Interviewer: What surface of the target does the binder cover?

Designer: The target is an FAD-binding FR-type domain-containing protein from Pseudomonadota, and our sequence may be just one domain of it. The binder, an antibody Fv, covers a charged loop, neighboring strands bearing methionine and leucine, and a stretch near the N-terminus.

Interviewer: Here is the target sequence: MAKPTPRVLEVIGTRYITPNMCRVTLGGAGMVDFPIDQESAYIKLMFPQDADSRPLMRTYTVSVQREDAIDVDFALHETEGPASAWARNAQVGNQILIGGPGPKKAH

And here is the starting binder: VH: EVKLQQSGAELARPGTSVKLSCKASGYTLTDYWMQWIKQRPGQGLEWIGAVNPLIDKTRFSQKFKGKATLTADKSSSTAYMQLSSLSSEDSAVYFCARDNYDDEKEASYFFDYWGQGTSVTVSA VL: DIVMTQSQKFMSTSIGDRVSITCKASQNVRNYLAWYQQKPGQSPKLLIYSASTRYTGVPDRFIGSESGTDFTLTISNMQSEDLADYFCQQLYKWPLAFGAGTKLELK

Co-folded model of the target and the binder:
Amino acid sequence: MAKPTPRVLEVIGTRYITPNMCRVTLGGAGMVDFPIDQESAYIKLMFPQDADSRPLMRTYTVSVQREDAIDVDFALHETEGPASAWARNAQVGNQILIGGPGPKKAH
Amino acid sequence: EVKLQQSGAELARPGTSVKLSCKASGYTLTDYWMQWIKQRPGQGLEWIGAVNPLIDKTRFSQKFKGKATLTADKSSSTAYMQLSSLSSEDSAVYFCARDNYDDEKEASYFFDYWGQGTSVTVSA
Amino acid sequence: DIVMTQSQKFMSTSIGDRVSITCKASQNVRNYLAWYQQKPGQSPKLLIYSASTRYTGVPDRFIGSESGTDFTLTISNMQSEDLADYFCQQLYKWPLAFGAGTKLELK
């Protein structure tokens, strides 16, 4: 079973779609050869940590897919974890490494 | 099929250097960190360091800073470790290993494929 | 630096027994903990990753578990081919680190 090649994606936009849900739009050169029809597919986001820690990996889904970008939705909690913190502070031009896409989310 | 093929045994004199190779096949070298591990006879596994060929980044155990130099050549799909200023303490088997990650939830890292090991013997 | 302690260097066991090998991390390593098996003259082989997930092809009798910074590899029906050295490894923080190893021997 072939593992998907890691990709470097770039934040091209963020917006809150509800007070507790942040949508981050990812694009850039890493979208070249991204497979089509991947809405609801799983991806691994690799969140940077301090200099001596390895990135934390978390599974998210492709909420919306465009030719050159995908949207990923972050549920924001009172107790902020690394993913929520990254999403709250994401700015256009920030980069993130992802794995996938993998199997689509059922439902 | 993923395979890590390491170079042959080395016999060296103290004070010299050796360069070990680890050729990757069955996957793209730049997709993963390559790890290096030392094992003295009858002893445990000792982490030396790692190289990420995609971003040209290295990490080292403090003990091996200045002892080991890690590089990778994308065109030949080969990672290298050079050991300098050899002494009898450097006599060991040296492994390369691919550092992979799980693409499922609760993912983490692990060394899934290991080379067969290269024996280095340093003697006067 | 994180130290991984395998307090038992040797363990005597019998075929069919349940044996547990322990490993303690000096700091939180999340679930970034792997177990490897090594037989004489061979390269290590991955058994468990993410503290408790069996790698492909590993028999069900190998069970990984965790409690805080304490990690356990249990073999629940020891077979002759399980006589080997076992190493834990943390993969969360640089520098990465192995435990010193535990050798299973027959009584």

How should I read what follows?

Designer: All structures and binding effects are computed estimates, and none has been tested experimentally. Numbering runs sequentially along each chain, with no antibody numbering scheme. Binder residues are marked heavy or light, and the rest belong to the target. Each design is compared with the working design, the best so far.

Interviewer: How does light L96W compare with the starting design?

Designer: It probably underperforms it. Light L96, in CDR-L3, only grazes the target's R54, and with tryptophan the complex cannot be modeled reliably. There may be too little room beside that arginine for a double ring. Leucine stays.

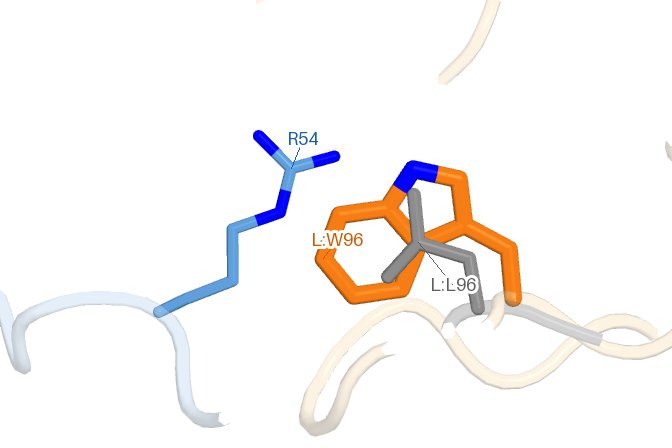
Light L96W beside target R54, with the old side chain in gray, the new one in orange and the target in blue. Each close-up shows one of several predicted models, with close polar atoms joined by dashes; some don't hold up in repeat predictions, and the text doesn't count them.

Interviewer: With light W94H, would the complex be more or less stable?

Designer: Less stable, by prediction. Light W94 lies against D52 and R54 and makes a backbone hydrogen bond with D52. Histidine keeps that bond and the R54 contact but no longer rests against D52. Heavy Y32 picks up K3 elsewhere, yet that apparently cannot make up for a smaller ring covering less of the loop.

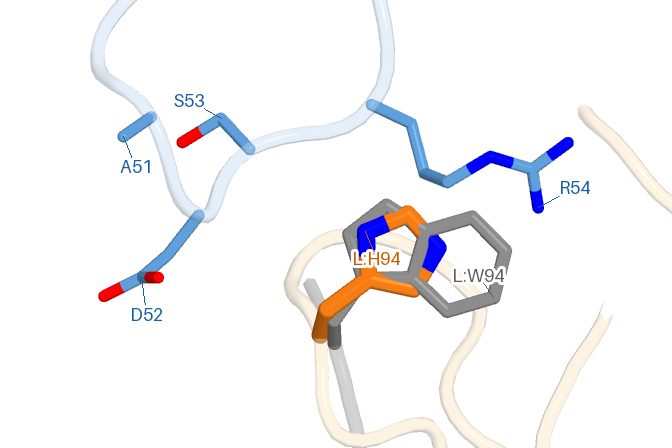
Light W94H with target A51, D52, S53 and R54.

Interviewer: I need a binder at least as good as the working design. Does heavy W33Y clear that bar?

Designer: No, it is predicted to fall short. Heavy W33, in CDR-H1, only brushes R54, but the tyrosine design has no dependable binding position. So faint a contact doesn't explain the loss; the tryptophan may help support the surrounding binder loops.

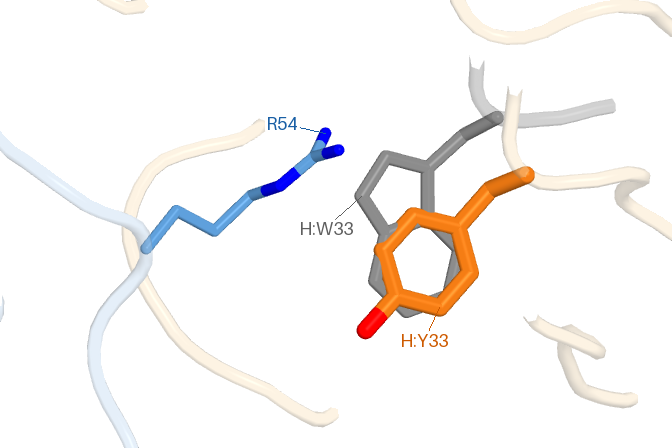
Heavy W33Y near target R54.

Interviewer: What does light W94N do to binding?

Designer: Predicted binding becomes much weaker. Tryptophan covers D52 and R54, whereas with asparagine the model cannot place the binder with any certainty. Taken with histidine, this suggests the position needs a broad aromatic face, with the small amide furthest from supplying one.

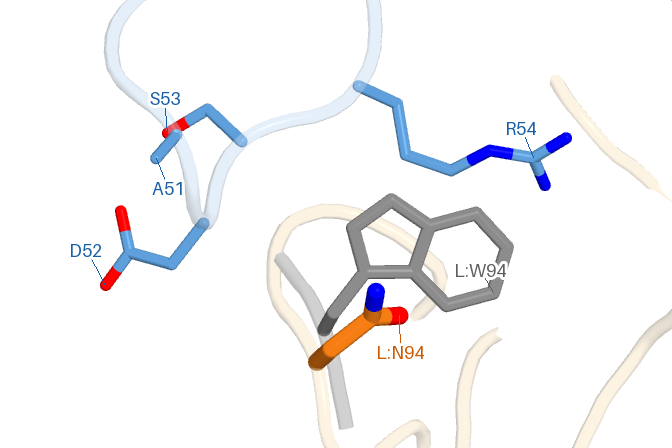
Light W94N laid onto the earlier design's pose, with target A51, D52, S53 and R54.

Interviewer: How does heavy Y109E measure up?

Designer: It probably underperforms the working design by a wide margin. Heavy Y109, in CDR-H3, sits against R54 and M57 and hydrogen-bonds to the backbone of P55. Glutamate gives no trustworthy arrangement. An acid might seem a natural partner for R54, but it likely sacrifices the ring's packing and puts a charge beside nonpolar M57.

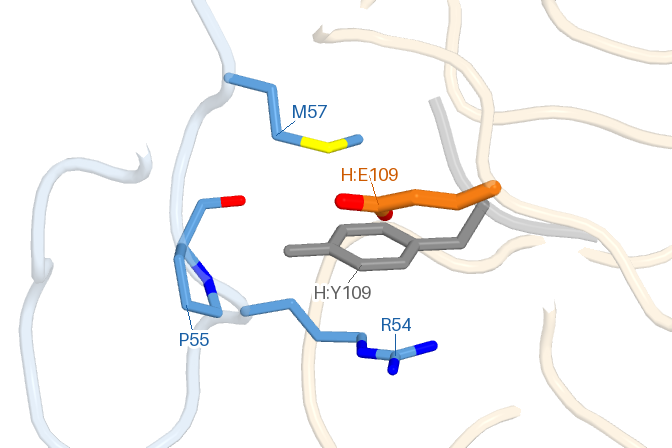
Heavy Y109E laid onto the earlier design's pose, with target R54, P55 and M57.

Interviewer: Would heavy A107V make the complex more or less stable?

Designer: Much less stable, the prediction says. Heavy A107 nestles against M57, and with valine no convincing complex emerges. Both side chains are hydrophobic, so I suspect shape: a branched residue may crowd a spot that suits a single methyl group.

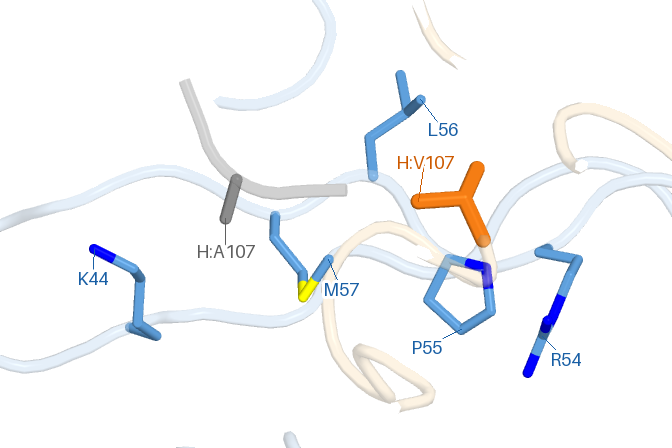
Heavy A107V laid onto the earlier design's pose, with target K44, R54, P55, L56 and M57.

Interviewer: Is light R30K at least as good as the working design?

Designer: No, it is expected to fall short. Light R30, in CDR-L1, leans on L56 while sitting close to the like charge of R58. Lysine remains positive, and its placement is uncertain. It may give up arginine's broader contact with L56 without relieving any repulsion.

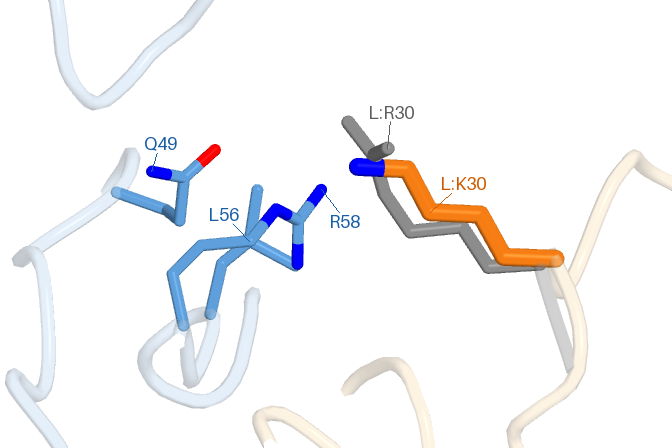
Light R30K laid onto the earlier design's pose, with target Q49, L56 and R58.

Interviewer: What consequence does heavy Y109F have?

Designer: Predicted binding becomes stronger. Removing the hydroxyl ends the hydrogen bond to P55, but the ring keeps R54 and M57 and now settles against P55 too. Light R30 also loses its unfavorable closeness to R58. Given the glutamate result, I infer that nonpolar ring contact matters more here than polar bonding. This becomes the working design.

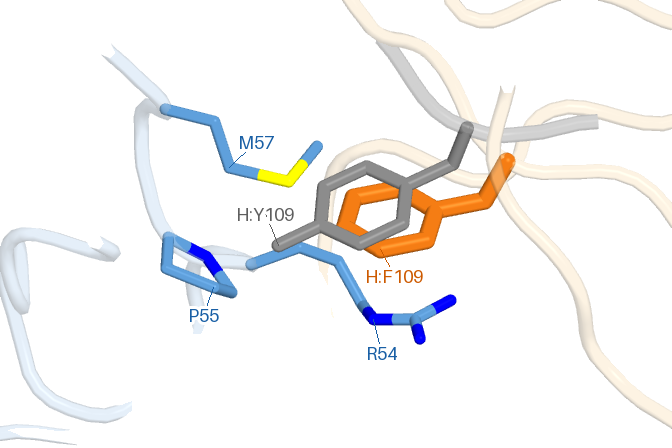
Heavy Y109F with target R54, P55 and M57.

Interviewer: How does light Y92N compare with that working design?

Designer: It probably matches it. Light Y92 touches S53 and shares a backbone hydrogen bond with R54. Asparagine loses the S53 contact but preserves the bond, suggesting that the main chain does the useful work here. With no clear gain, tyrosine stays.

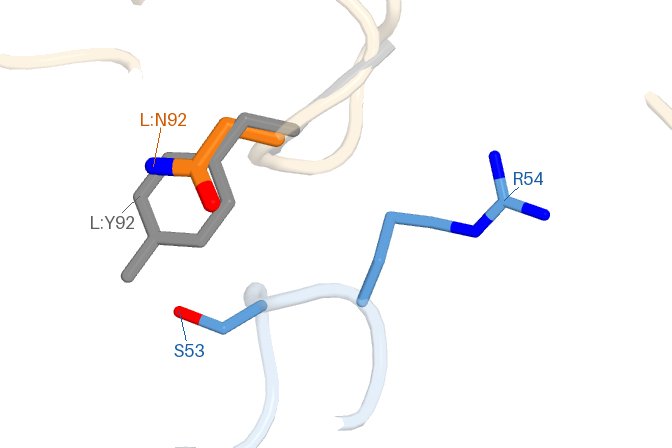
Light Y92N with target S53 and R54.

Interviewer: If heavy Y101W goes in, is the complex more or less stable?

Designer: More stable, as modeled. In the working design, heavy Y101 contacts M46 and M57. Tryptophan retains both, extends to K44 and G99, and makes a backbone hydrogen bond to K3. Elsewhere, heavy Y32 meets P6 and heavy I55 meets L97. The larger ring seems to cover these strands more fully. The working design now carries heavy Y109F and heavy Y101W.

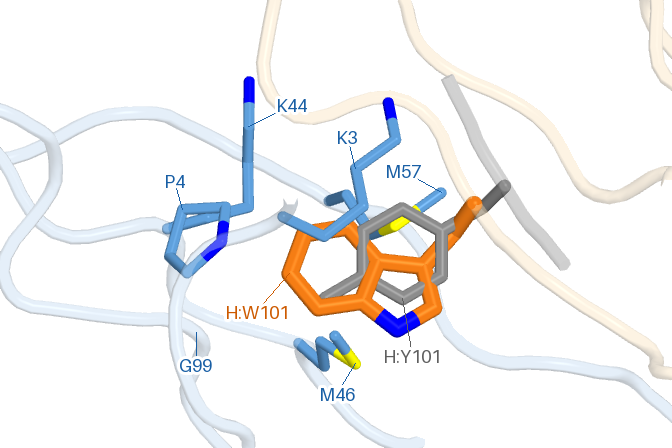
Heavy Y101W with target K3, P4, K44, M46, M57 and G99.

Interviewer: Does heavy K57E meet the standard of the working design?

Designer: No, it is predicted to fall short. Neither lysine nor glutamate at this CDR-H2 position makes lasting contact with the target. However, heavy Y32 loses P6, heavy L54 loses V8 and heavy I55 loses L97. Reversing the charge may shift the loop, an indirect effect. Lysine stays.

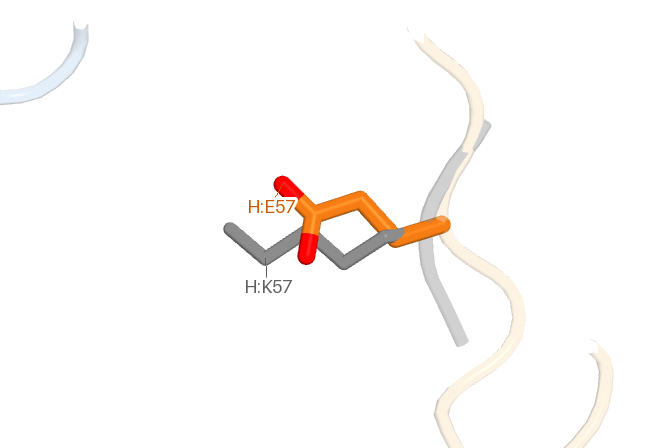
Heavy K57E, with no target residue close enough to be drawn.

Interviewer: What happens to binding with heavy W33L?

Designer: It is expected to become much weaker. Leucine skims R54 just as tryptophan does, but heavy Y32 loses P6, heavy I55 loses L97 and heavy W101 loses K44. A salt bridge appears between heavy D103 and K3 without rescuing the design. Those scattered losses fit the idea that tryptophan braces the heavy-chain loops.

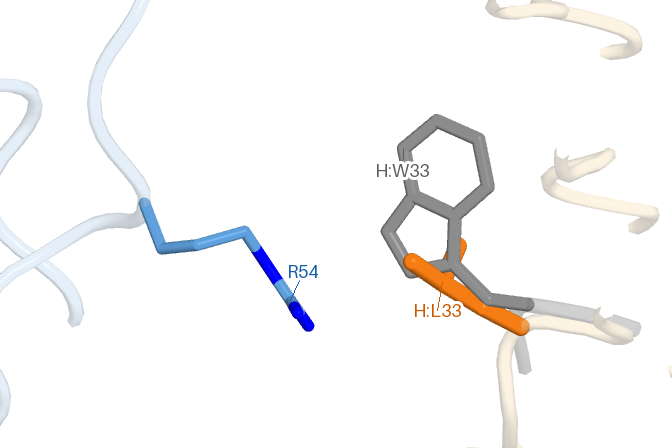
Heavy W33L near target R54.

Interviewer: How does heavy N52D fare against the working design?

Designer: It probably underperforms it badly. Neither residue holds a contact with the target, yet with aspartate heavy Y32 leaves P6, and heavy L54 leaves both P6 and V8. The side chains are nearly the same size, so the new charge or altered hydrogen bonding may disturb CDR-H2. Asparagine stays.

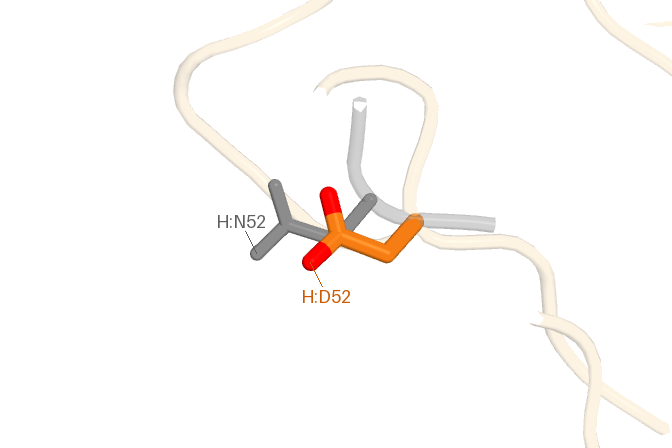
Heavy N52D, with no target residue close enough to be drawn.

Interviewer: Is the complex more or less stable with heavy W33R?

Designer: Far less stable, by prediction. Tryptophan's faint contact with R54 gives way to a complex too uncertain to interpret. Repulsion from R54 could contribute, but uncharged tyrosine and leucine also lose ground. The likelier common cause is losing the large ring, with tyrosine the closest substitute.

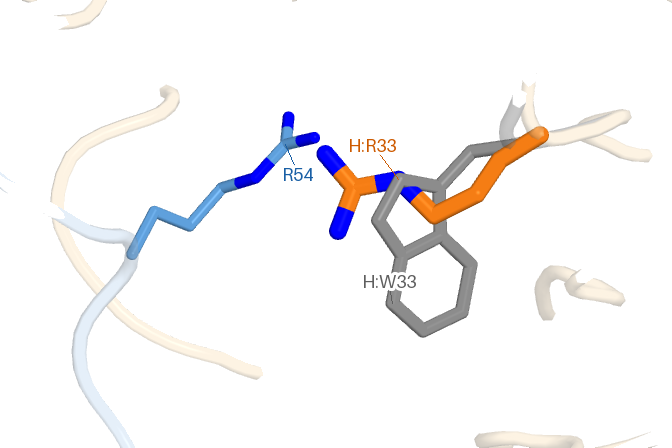
Heavy W33R laid onto the earlier design's pose, with target R54.

Interviewer: Does heavy R59K at least hold level with the working design?

Designer: Yes, it is predicted to roughly match it. Arginine hydrogen-bonds to the backbone of A51, and lysine does the same, so either long, positive donor seems adequate. Heavy D103 gains a salt bridge with K3, with no clear overall benefit. Arginine remains.

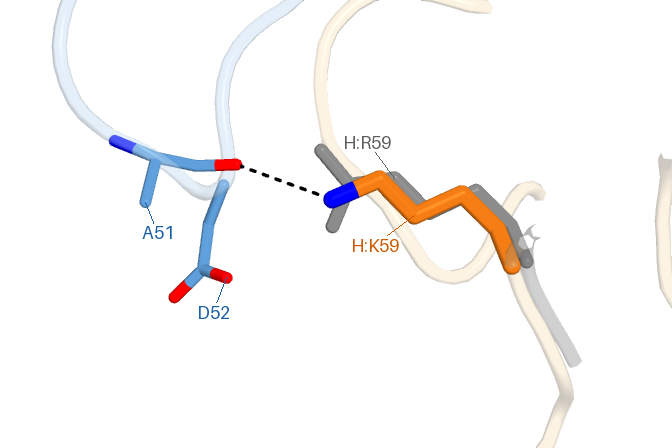
Heavy R59K with target A51 and D52.

Interviewer: What effect does heavy S108A have on binding?

Designer: Predicted binding becomes weaker. Serine and alanine both make only glancing contact with M57. But heavy A107 loses M57 and heavy W101 loses K44, although heavy E106 gains a salt bridge with R58. The serine hydroxyl may help hold CDR-H3 in shape, so the mutation is not kept.

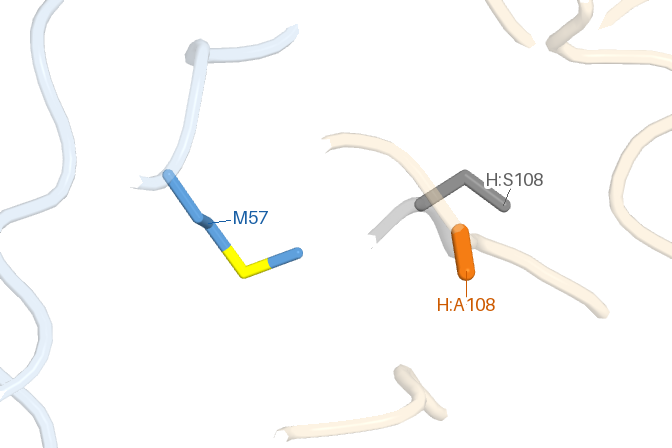
Heavy S108A near target M57.

Interviewer: How does heavy Y32F compare with the working design?

Designer: It probably performs about the same. Either ring rests against P6, which suggests the hydroxyl is dispensable there. Heavy W101 loses its K44 contact with no clear overall cost, and tyrosine stays.

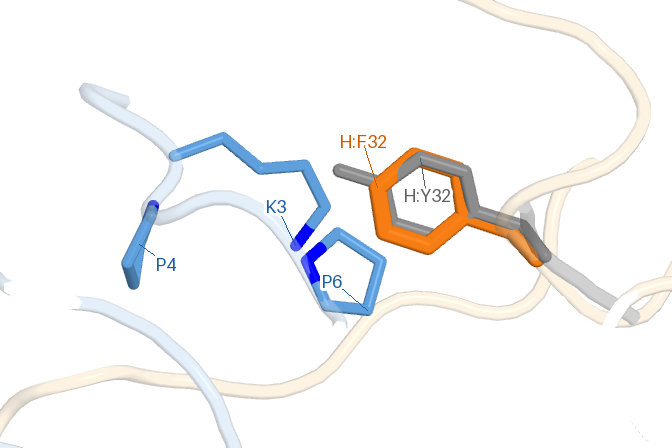
Heavy Y32F with target K3, P4 and P6.

Interviewer: Which design is best overall?

Designer: The one combining heavy Y109F and heavy Y101W. It is predicted to bind far better than the start, though its modeled interface carries only moderate confidence.

Its sequence is: VH: EVKLQQSGAELARPGTSVKLSCKASGYTLTDYWMQWIKQRPGQGLEWIGAVNPLIDKTRFSQKFKGKATLTADKSSSTAYMQLSSLSSEDSAVYFCARDNWDDEKEASFFFDYWGQGTSVTVSA VL: DIVMTQSQKFMSTSIGDRVSITCKASQNVRNYLAWYQQKPGQSPKLLIYSASTRYTGVPDRFIGSESGTDFTLTISNMQSEDLADYFCQQLYKWPLAFGAGTKLELK

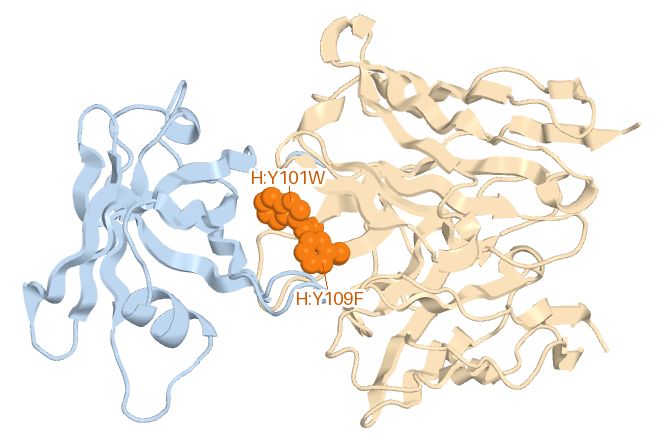
The whole final complex, with the target in pale blue, the binder in pale orange and the side chains that differ from the start as orange spheres.

Interviewer: So what does this target want from a binder?

Designer: The predictions favor aromatic coverage around M57: tryptophan at heavy 101, reaching across K44, M46 and G99, and phenylalanine at heavy 109, against R54 and P55. Heavy 107, which also meets M57, does better as a small alanine.

Along the loop from D50 to R54, they favor tryptophan at light 94, with backbone hydrogen bonds from light 92 and light 94, and either arginine or lysine at heavy 59. Light R30 covers L56, while heavy Y32, heavy L54 and heavy I55 meet the nonpolar P6, V8 and L97. Modeled salt bridges join heavy D99 to R54, heavy D102 to K3 and light K93 to D50, though no mutation tests them directly.

The predictions argue against added bulk at heavy 107 or light 96, smaller side chains at light 94, lysine at light 30, and acids at heavy 52, heavy 57 or heavy 109. They also favor keeping heavy W33 and heavy S108, which have little contact with the target but seem to position the residues that carry the interface.